The target was a bacterial archease domain-containing protein.

Target sequence: MIEFIDHTADVGIRVKAKSLEELFKEAAYGLLNIMFSFERDSFPLEEEVLIKLSAEDPEELLIAWLNELIYLFESKYYAFRNIKIMEITETTLKAKVECFKVRKEEVVCYVKSATYHNLSLHRTADGFYEATVIFDI

Starting nanobody, numbered sequentially along the chain: QVQLQESGGGLVQAGGSLRLSCAASGSISDYFMLGWYRQAPGKQREFVAISIFSHLNYAGSVKGRFTISRDNAKNTVYLQMNSLEPEDTAVYYCNVRSVSDSYWGQGTQVTVSA

The two are predicted to dock like this:
């Protein structure tokens, strides 16, 4: 489950999921929903990108993950149609991302970064993971 | 499920103005993104203006000429189009988007004559 958060000149997401794997995937799709207009119904594979990341804690890992996706979008106009998490711990991530090429006209919002502002990722009492991320737009 | 109806399109001379309205059958505050898109003959539909909560973004070709706004009490989204050019000729569509759903209006024709 994902919620979009109103924040003055920025936008955020709140994600609740049963696992870190699901949380990272849903956060990625939340980011894509901010940046890309789904005007077409076909997303041909342009490249399958392998992403390997490590960080000191799961909050840092989530930020690194989202910023890597932002980088691919900005540098190559790559969005993604599928994400396969191959490994995930609280400090490491290995994922394959099926990327498609985005046309400039399809970009509805350029996100500069996922920020540390109000960043959180924790376990809830009912055993879920919940995270909040604010994007600089 | 929400239904959207656009109005305000028509024929206008270059340099003129039009205001498009998009009336929603339900609350527009349930959607994080509200927007206007357009499709000219033989071209793909393109983004024109969007509102992500209070953040507004415009396509480069319309920035400074077009303004998106909303009236949550009336569940209506507006597009004020000034200094219209023949290249603005298109069918204009209203869109609202949530996490899982995207709803479109039927479109309203805008024709700008030289």
């Amino acid at each position: 489950m994902i919620e979009f958060i109103d924040h003055t000149a920025d936008v955020g997401i709140r994600v609740k999921a049963k696992s870190l794997e699901e949380l990272f995937k849903e956060a990625a799709y939340g980011l894509l929903n901010i940046m890309f207009s789904f005007e077409r119904d076909s997303f041909p594979l342009e490249e399958e990108v392998l992403i390997k990341l490590s960080a000191e804690d799961p909050e840092e890992l989530l930020i690194a993950w989202l910023n890597e996706l932002i980088y691919l979008f900005e540098s190559k106009y790559y969005a993604f149609r599928n994400i396969k998490i191959m490994e995930i711990t609280e400090t490491t991530l290995k994922a394959k991302v099926e990327c498609f090429k985005v046309r400039k006209e399809e970009v509805v919002c350029y996100v500069k970064s996922a920020t540390y502002h109000n960043l959180s990722l924790h376990r809830t009492a009912d055993g879920f993971y919940e995270a909040t991320v604010i994007f600089d737009i | 499920q929400v239904q959207l109806q656009e109005s305000g399109g028509g024929l206008v001379q270059a340099g003129g103005s039009l205001r498009l309205s998009c009336a929603a059958s339900g609350s527009i505050s349930d959607y994080f993104m509200l927007g206007w898109y357009r499709q000219a003959p033989g071209k793909q539909r393109e983004f024109v203006a969007i509102s992500i909560f209070s953040h507004l973004n415009y396509a480069g070709s319309v920035k400074g000429r077009f303004t998106i706004s909303r009236d949550n009490a009336k569940n209506t989204v507006y597009l004020q189009m000034n200094s219209l050019e023949p290249e603005d000729t298109a069918v204009y569509y209203c869109n609202v988007r949530s996490v899982s759903d995207s709803y479109w209006g039927q479109g309203t024709q805008v024709t700008v004559s030289a």

Every structure and outcome here was computed, and none came from a binding measurement.

## Mutant 1: Phe32 and Arg97

With tryptophan in place of Phe32 and threonine in place of Arg97, the nanobody was predicted to grip the target worse. In the parent, here the starting design, Phe32 in CDR1 rested against target Phe4 and Asn33, while Arg97 in CDR3 hydrogen-bonded to the target backbone at Asn33 and Phe36. Threonine probably could not reach that far, but the mutant could not be placed reliably, and neither replacement could be blamed alone.

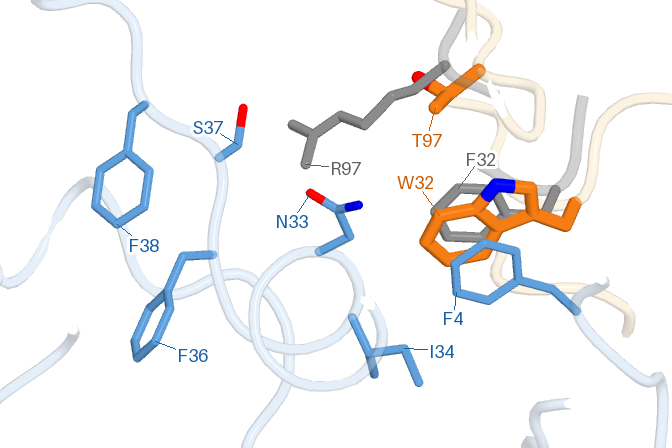
Tryptophan in place of Phe32 and threonine in place of Arg97, with old side chains gray, new ones orange, and target residues including Phe4, Asn33 and Phe36 blue. Here and below, any dashes link polar atoms that lie close in one sampled model; some don't hold up in repeat predictions, and the text doesn't count them.

## Mutant 2: Asn57

With isoleucine in place of Asn57, predicted affinity moved sharply downward. The parent's CDR2 asparagine hydrogen-bonded to the backbone of target Val108. No dependable complex emerged, but an isoleucine side chain cannot make that bond, which was a plausible cause.

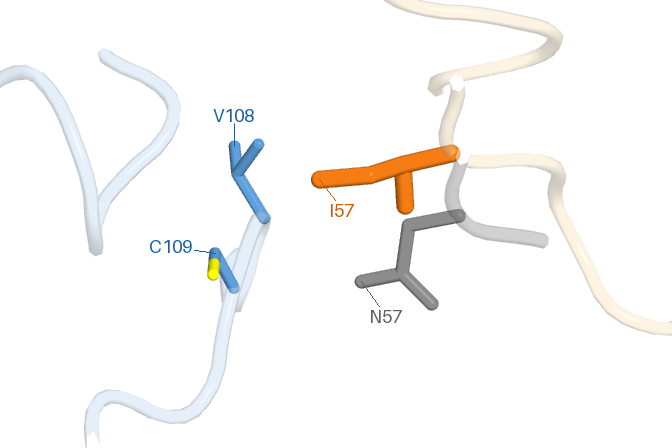
Isoleucine in place of Asn57, beside target Val108 and Cys109.

## Mutant 3: Met33

Alanine in place of Met33 gave roughly equal predicted affinity, and the parent was kept. The CDR1 methionine had leaned on target Ile34 and Val108, whereas alanine made no lasting contact. That hydrophobic packing apparently contributed little overall.

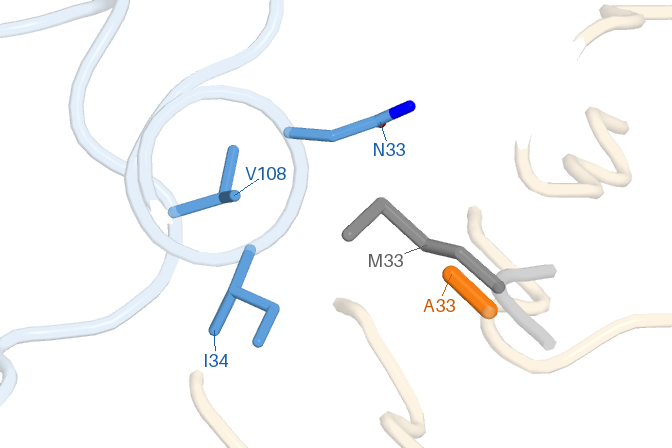
Alanine in place of Met33, near target Asn33, Ile34 and Val108.

## Mutant 4: Phe32 and Asn57

The mutant with leucine in place of Phe32 and aspartate in place of Asn57 was expected to bind far worse. Its position on the target was uncertain. Leucine removed the ring beside target Phe4, and aspartate lacked the amide that could donate a hydrogen bond to the backbone of target Val108. Either might have hurt.

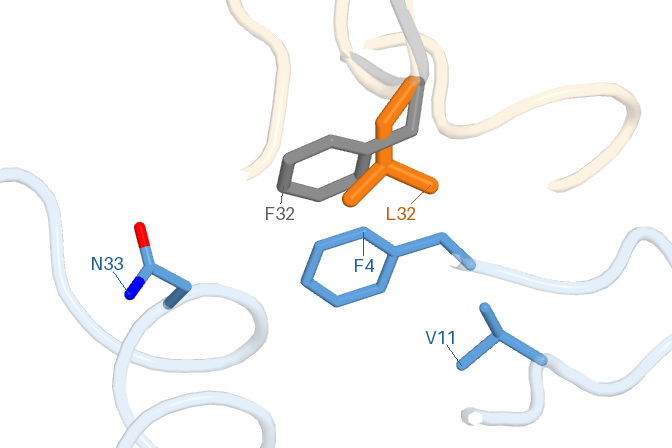
Leucine in place of Phe32, laid onto the earlier design's pose, with target Phe4, Val11 and Asn33.

## Mutant 5: Phe32

With only leucine in place of Phe32, predicted binding weakened greatly, so this replacement was damaging even without aspartate at 57. Again there was no trustworthy pose. Since leucine is also hydrophobic, the site by target Phe4 and Asn33 seemed to need something more specific, perhaps phenylalanine's flat ring.

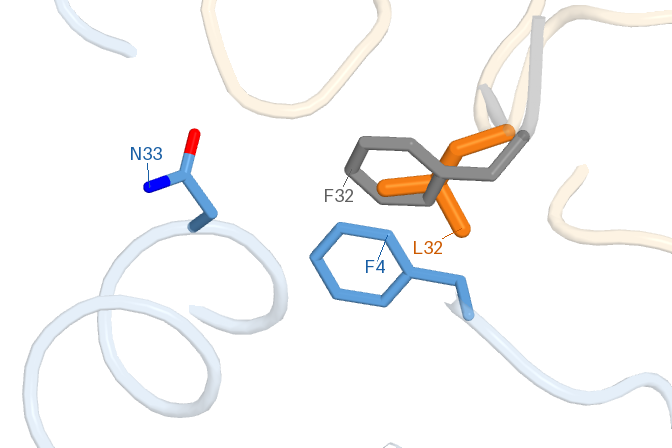
Leucine in place of Phe32, overlaid on the earlier design's pose beside target Phe4 and Asn33.

## Mutant 6: Ile52 and Ser98

With threonine in place of Ile52 and glutamate in place of Ser98, the modelled grip was far worse. In the parent, Ile52 in CDR2 sat against target Val11 and Cys109, while Ser98 in CDR3 only grazed target Asn33. A hydroxyl on that nonpolar patch may have been costly, as may the new charge, but no reliable structure was available to help decide.

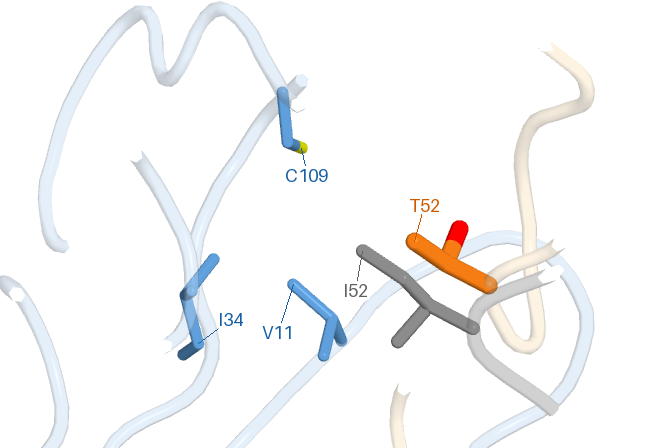
Threonine in place of Ile52, with target Val11, Ile34 and Cys109.

## Mutant 7: Asp30 and Val99

With serine in place of Asp30 and alanine in place of Val99, computed affinity moved upward, and this mutant became the parent. Position 30 in CDR1 had no persistent target contact before or after. In CDR3, alanine lay against target Ile2 and Phe4 as valine had. The contacts did not explain the gain or show which replacement produced it.

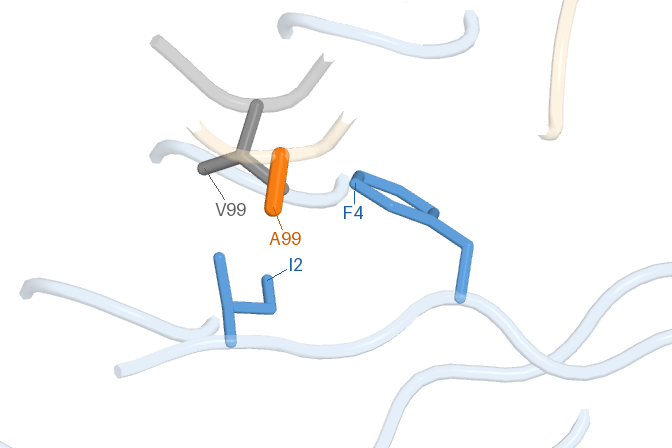
Alanine in place of Val99, next to target Ile2 and Phe4.

## Mutant 8: Phe53

Threonine in place of Phe53 brought a large predicted affinity loss. The CDR2 ring had covered target strand residues Phe4, Ile5, Asp6 and Val11, whereas threonine reached only Asp6, to which it hydrogen-bonded. Binder Met33 also lost target Ile34, and binder Ala99 lost target Ile2 and Phe4. The new bond apparently could not repay the missing packing.

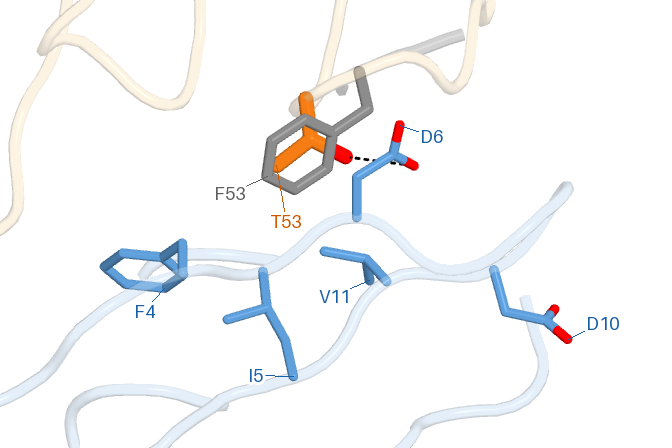
Threonine in place of Phe53, with target Phe4, Ile5, Asp6 and Val11.

## Mutant 9: Ile50 and Ser98

The mutant with threonine in place of Ile50 and histidine in place of Ser98 was predicted to bind worse. In CDR2, threonine kept isoleucine's contact with target Val108, while histidine gave up serine's light touch on target Phe4 and Asn33. The cost may have arisen nearby, since binder Asn57 lost its bond to the target Val108 backbone and binder Ala99 came away from target Ile2 and Phe4.

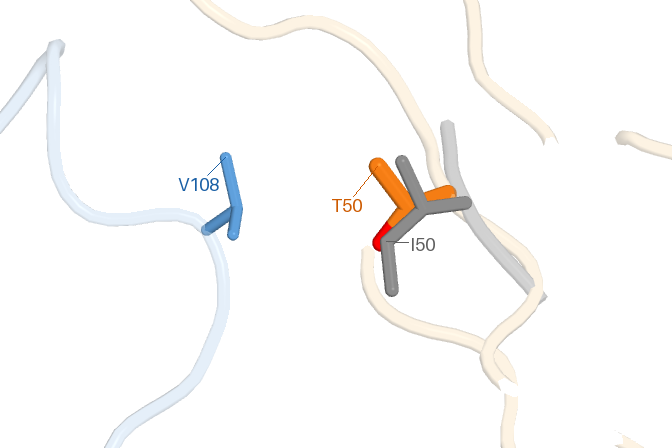
Threonine in place of Ile50, beside target Val108.

## Mutant 10: Ser54

With leucine in place of Ser54, modelled binding weakened severely. The CDR2 serine had hydrogen-bonded to the backbone of target Thr8, whereas leucine merely brushed target Ala9. This target loop probably suited a small polar partner better than a bulky hydrocarbon.

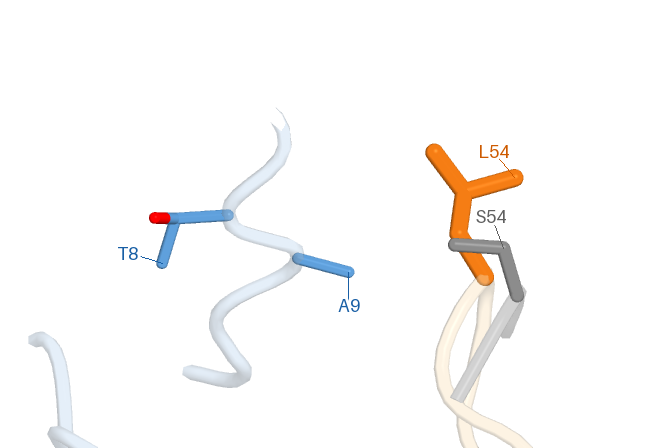
Leucine in place of Ser54, by target Thr8 and Ala9.

## Mutant 11: Phe32 and Phe53

With tyrosine in place of Phe32 and isoleucine in place of Phe53, the predicted grip was much poorer. Tyrosine exchanged packing against target Phe4 and Asn33 for a hydrogen bond to the latter's backbone, and isoleucine held none of the old ring's contacts. Binder Phe47 picked up target Val107, but binder Met33 lost target Ile34. Uncovering target Phe4 from both positions was a likely problem.

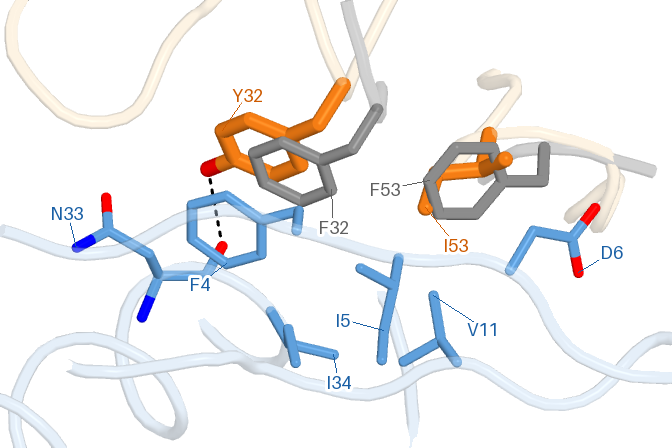
Tyrosine in place of Phe32 and isoleucine in place of Phe53, around target Phe4, Asp6, Val11 and Asn33.

## Mutant 12: Arg97

With serine in place of Arg97, expected affinity moved downward. Arginine had hydrogen-bonded to both the backbone and side chain of target Asn33. Serine made no stable contact, presumably because it was too short to cross the gap.

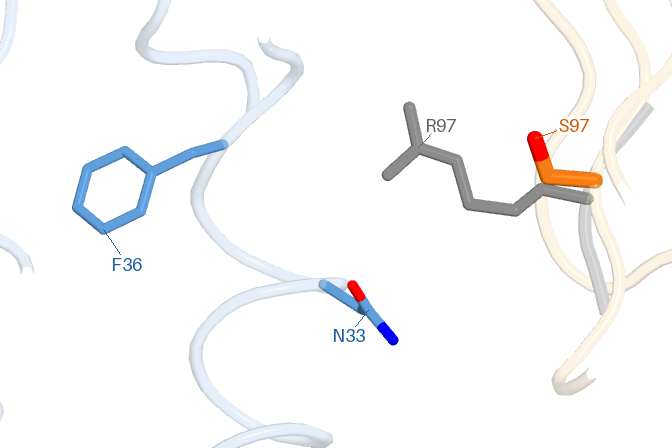
Serine in place of Arg97, with target Asn33 and Phe36.

## Mutant 13: Met33

Arginine in place of Met33 yielded a predicted affinity gain and was carried forward in the new parent. Methionine's packing against target Ile34 and Val108 gave way to hydrogen bonds with the target backbone at Asn33, Phe36 and Ser37. Binder Arg97 lost its own bond to the target Asn33 backbone and settled against target Phe38.

Alanine had already suggested that the methionine packing was dispensable. Arginine probably added something neither could offer: a long side chain tipped with hydrogen-bond donors, well suited to backbone carbonyls.

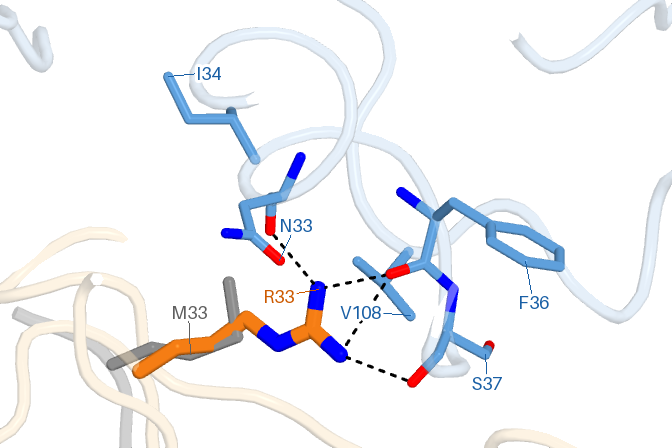
Arginine in place of Met33, with target Asn33, Ile34, Phe36, Ser37 and Val108.

## Mutant 14: Phe32 and Arg97

The mutant with threonine in place of Phe32 and lysine in place of Arg97 was expected to bind far worse. In this parent, Arg97 hydrogen-bonded to target Asn33 and the backbone of target Ser37 and Phe38, lay against that Phe38, and formed a salt bridge with target Glu39. Lysine kept the charge but not the branched donor group, while threonine removed the ring beside target Phe4. No credible pose resulted, and the two effects could not be separated.

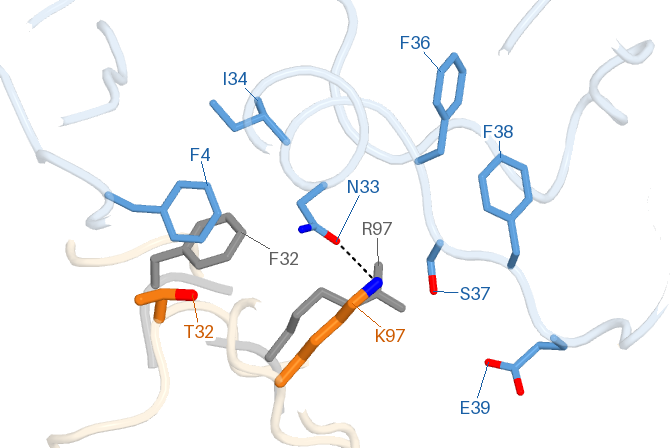
Threonine in place of Phe32 and lysine in place of Arg97, near target Phe4, Asn33, Phe38 and Glu39.

## Mutant 15: Phe53 and His55

With serine in place of Phe53 and valine in place of His55, computed binding weakened. Serine lost the ring's hold on target Phe4, Ile5, Asp6 and Val11, while position 55, also in CDR2, switched from target Ile137 to Val11. Binder Ala99 slipped off target Phe4 too. Lost packing at 53 was a plausible cause, though valine's share was unknown.

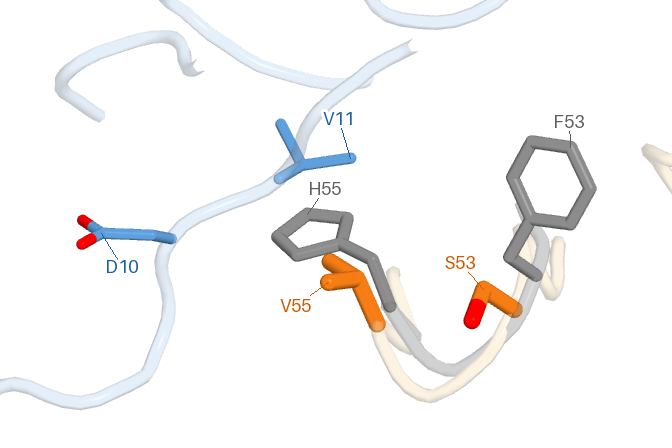
Serine in place of Phe53 and valine in place of His55, with the old binder laid onto the new pose beside target Asp10 and Val11.

## Mutant 16: Ile52 and Ser102

With valine in place of Ile52 and glycine in place of Ser102, the nanobody was predicted to grip far less well. Where isoleucine had packed against target Val11 and Cys109, the shorter valine only skimmed them and target Ile34. Glycine removed the CDR3 serine's hydrogen bond and packing with target Glu39. Binder Arg33 also lost its bond to the target Ser37 backbone, and binder Arg97 its packing with target Phe38.

New contacts from binder Tyr37, Phe47 and His55 to target Ser37, Glu105 and Ala9, respectively, apparently did not compensate.

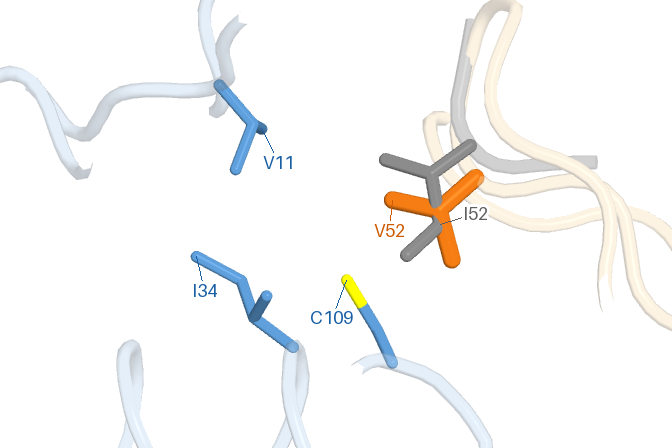
Valine in place of Ile52, among target Val11, Ile34 and Cys109.

## Mutant 17: Ile52 and Phe53

With leucine in place of both Ile52 and Phe53, predicted affinity moved upward, and both replacements were kept. Position 52 shifted from target Val11 and Cys109 to Ile34. Binder Leu53 retained target Phe4, Ile5 and Asp6 but released Val11. Binder Ser54, through backbone and side chain, and binder His55 gained hydrogen bonds to target Asp6, although binder Ala99 lost target Ile2 and Phe4.

The leucines may have preserved enough hydrophobic cover while letting CDR2 settle around the target aspartate. Neither was tested alone.

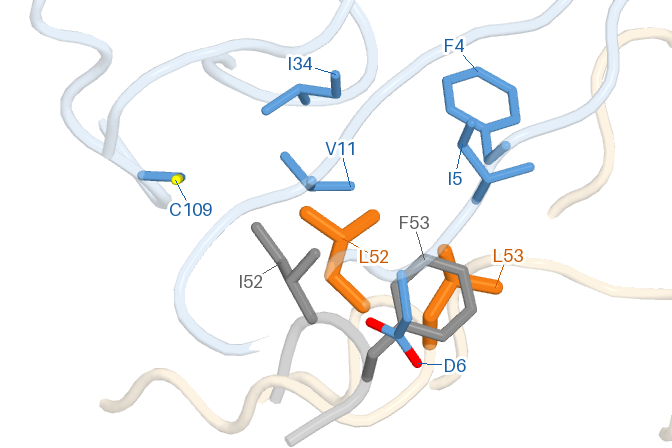
Leucine in place of both Ile52 and Phe53, with target Phe4, Ile5, Asp6, Val11, Ile34 and Cys109.

## The resulting design

Mutant 17 was the best overall, with a confidently modelled interface and far better predicted binding than the start. It carried serine in place of Asp30, arginine in place of Met33, leucine in place of Ile52 and Phe53, and alanine in place of Val99.

Final sequence: QVQLQESGGGLVQAGGSLRLSCAASGSISSYFRLGWYRQAPGKQREFVAISLLSHLNYAGSVKGRFTISRDNAKNTVYLQMNSLEPEDTAVYYCNVRSASDSYWGQGTQVTVSA

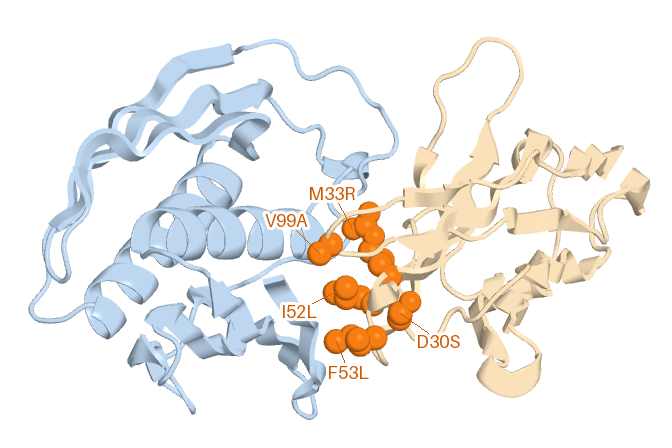
The whole final complex, with the target pale blue, the binder pale orange and side chains that differ from the start as orange spheres.

## What the predictions favored

The predictions favored hydrophobic cover around target Phe4, supplied by phenylalanine at binder position 32 and leucine at 53, the latter paired with leucine at 52 against target Ile34. Binder Phe47 and Ile50 covered target Val108.

They also favored hydrogen bonds, many to the target's backbone. Long arginines at binder positions 33 and 97 reached the target stretch from Asn33 to Phe38, the amide-bearing Asn57 held target Val108, and the binder's small Ser54 and polar His55 engaged target Asp6.

The clearest things to avoid were leucine at binder position 32 or 54, threonine at 53, isoleucine at 57 and serine at 97, each of which lowered predicted affinity alone. Smaller side chains at 52 also looked risky, though they appeared only alongside other replacements.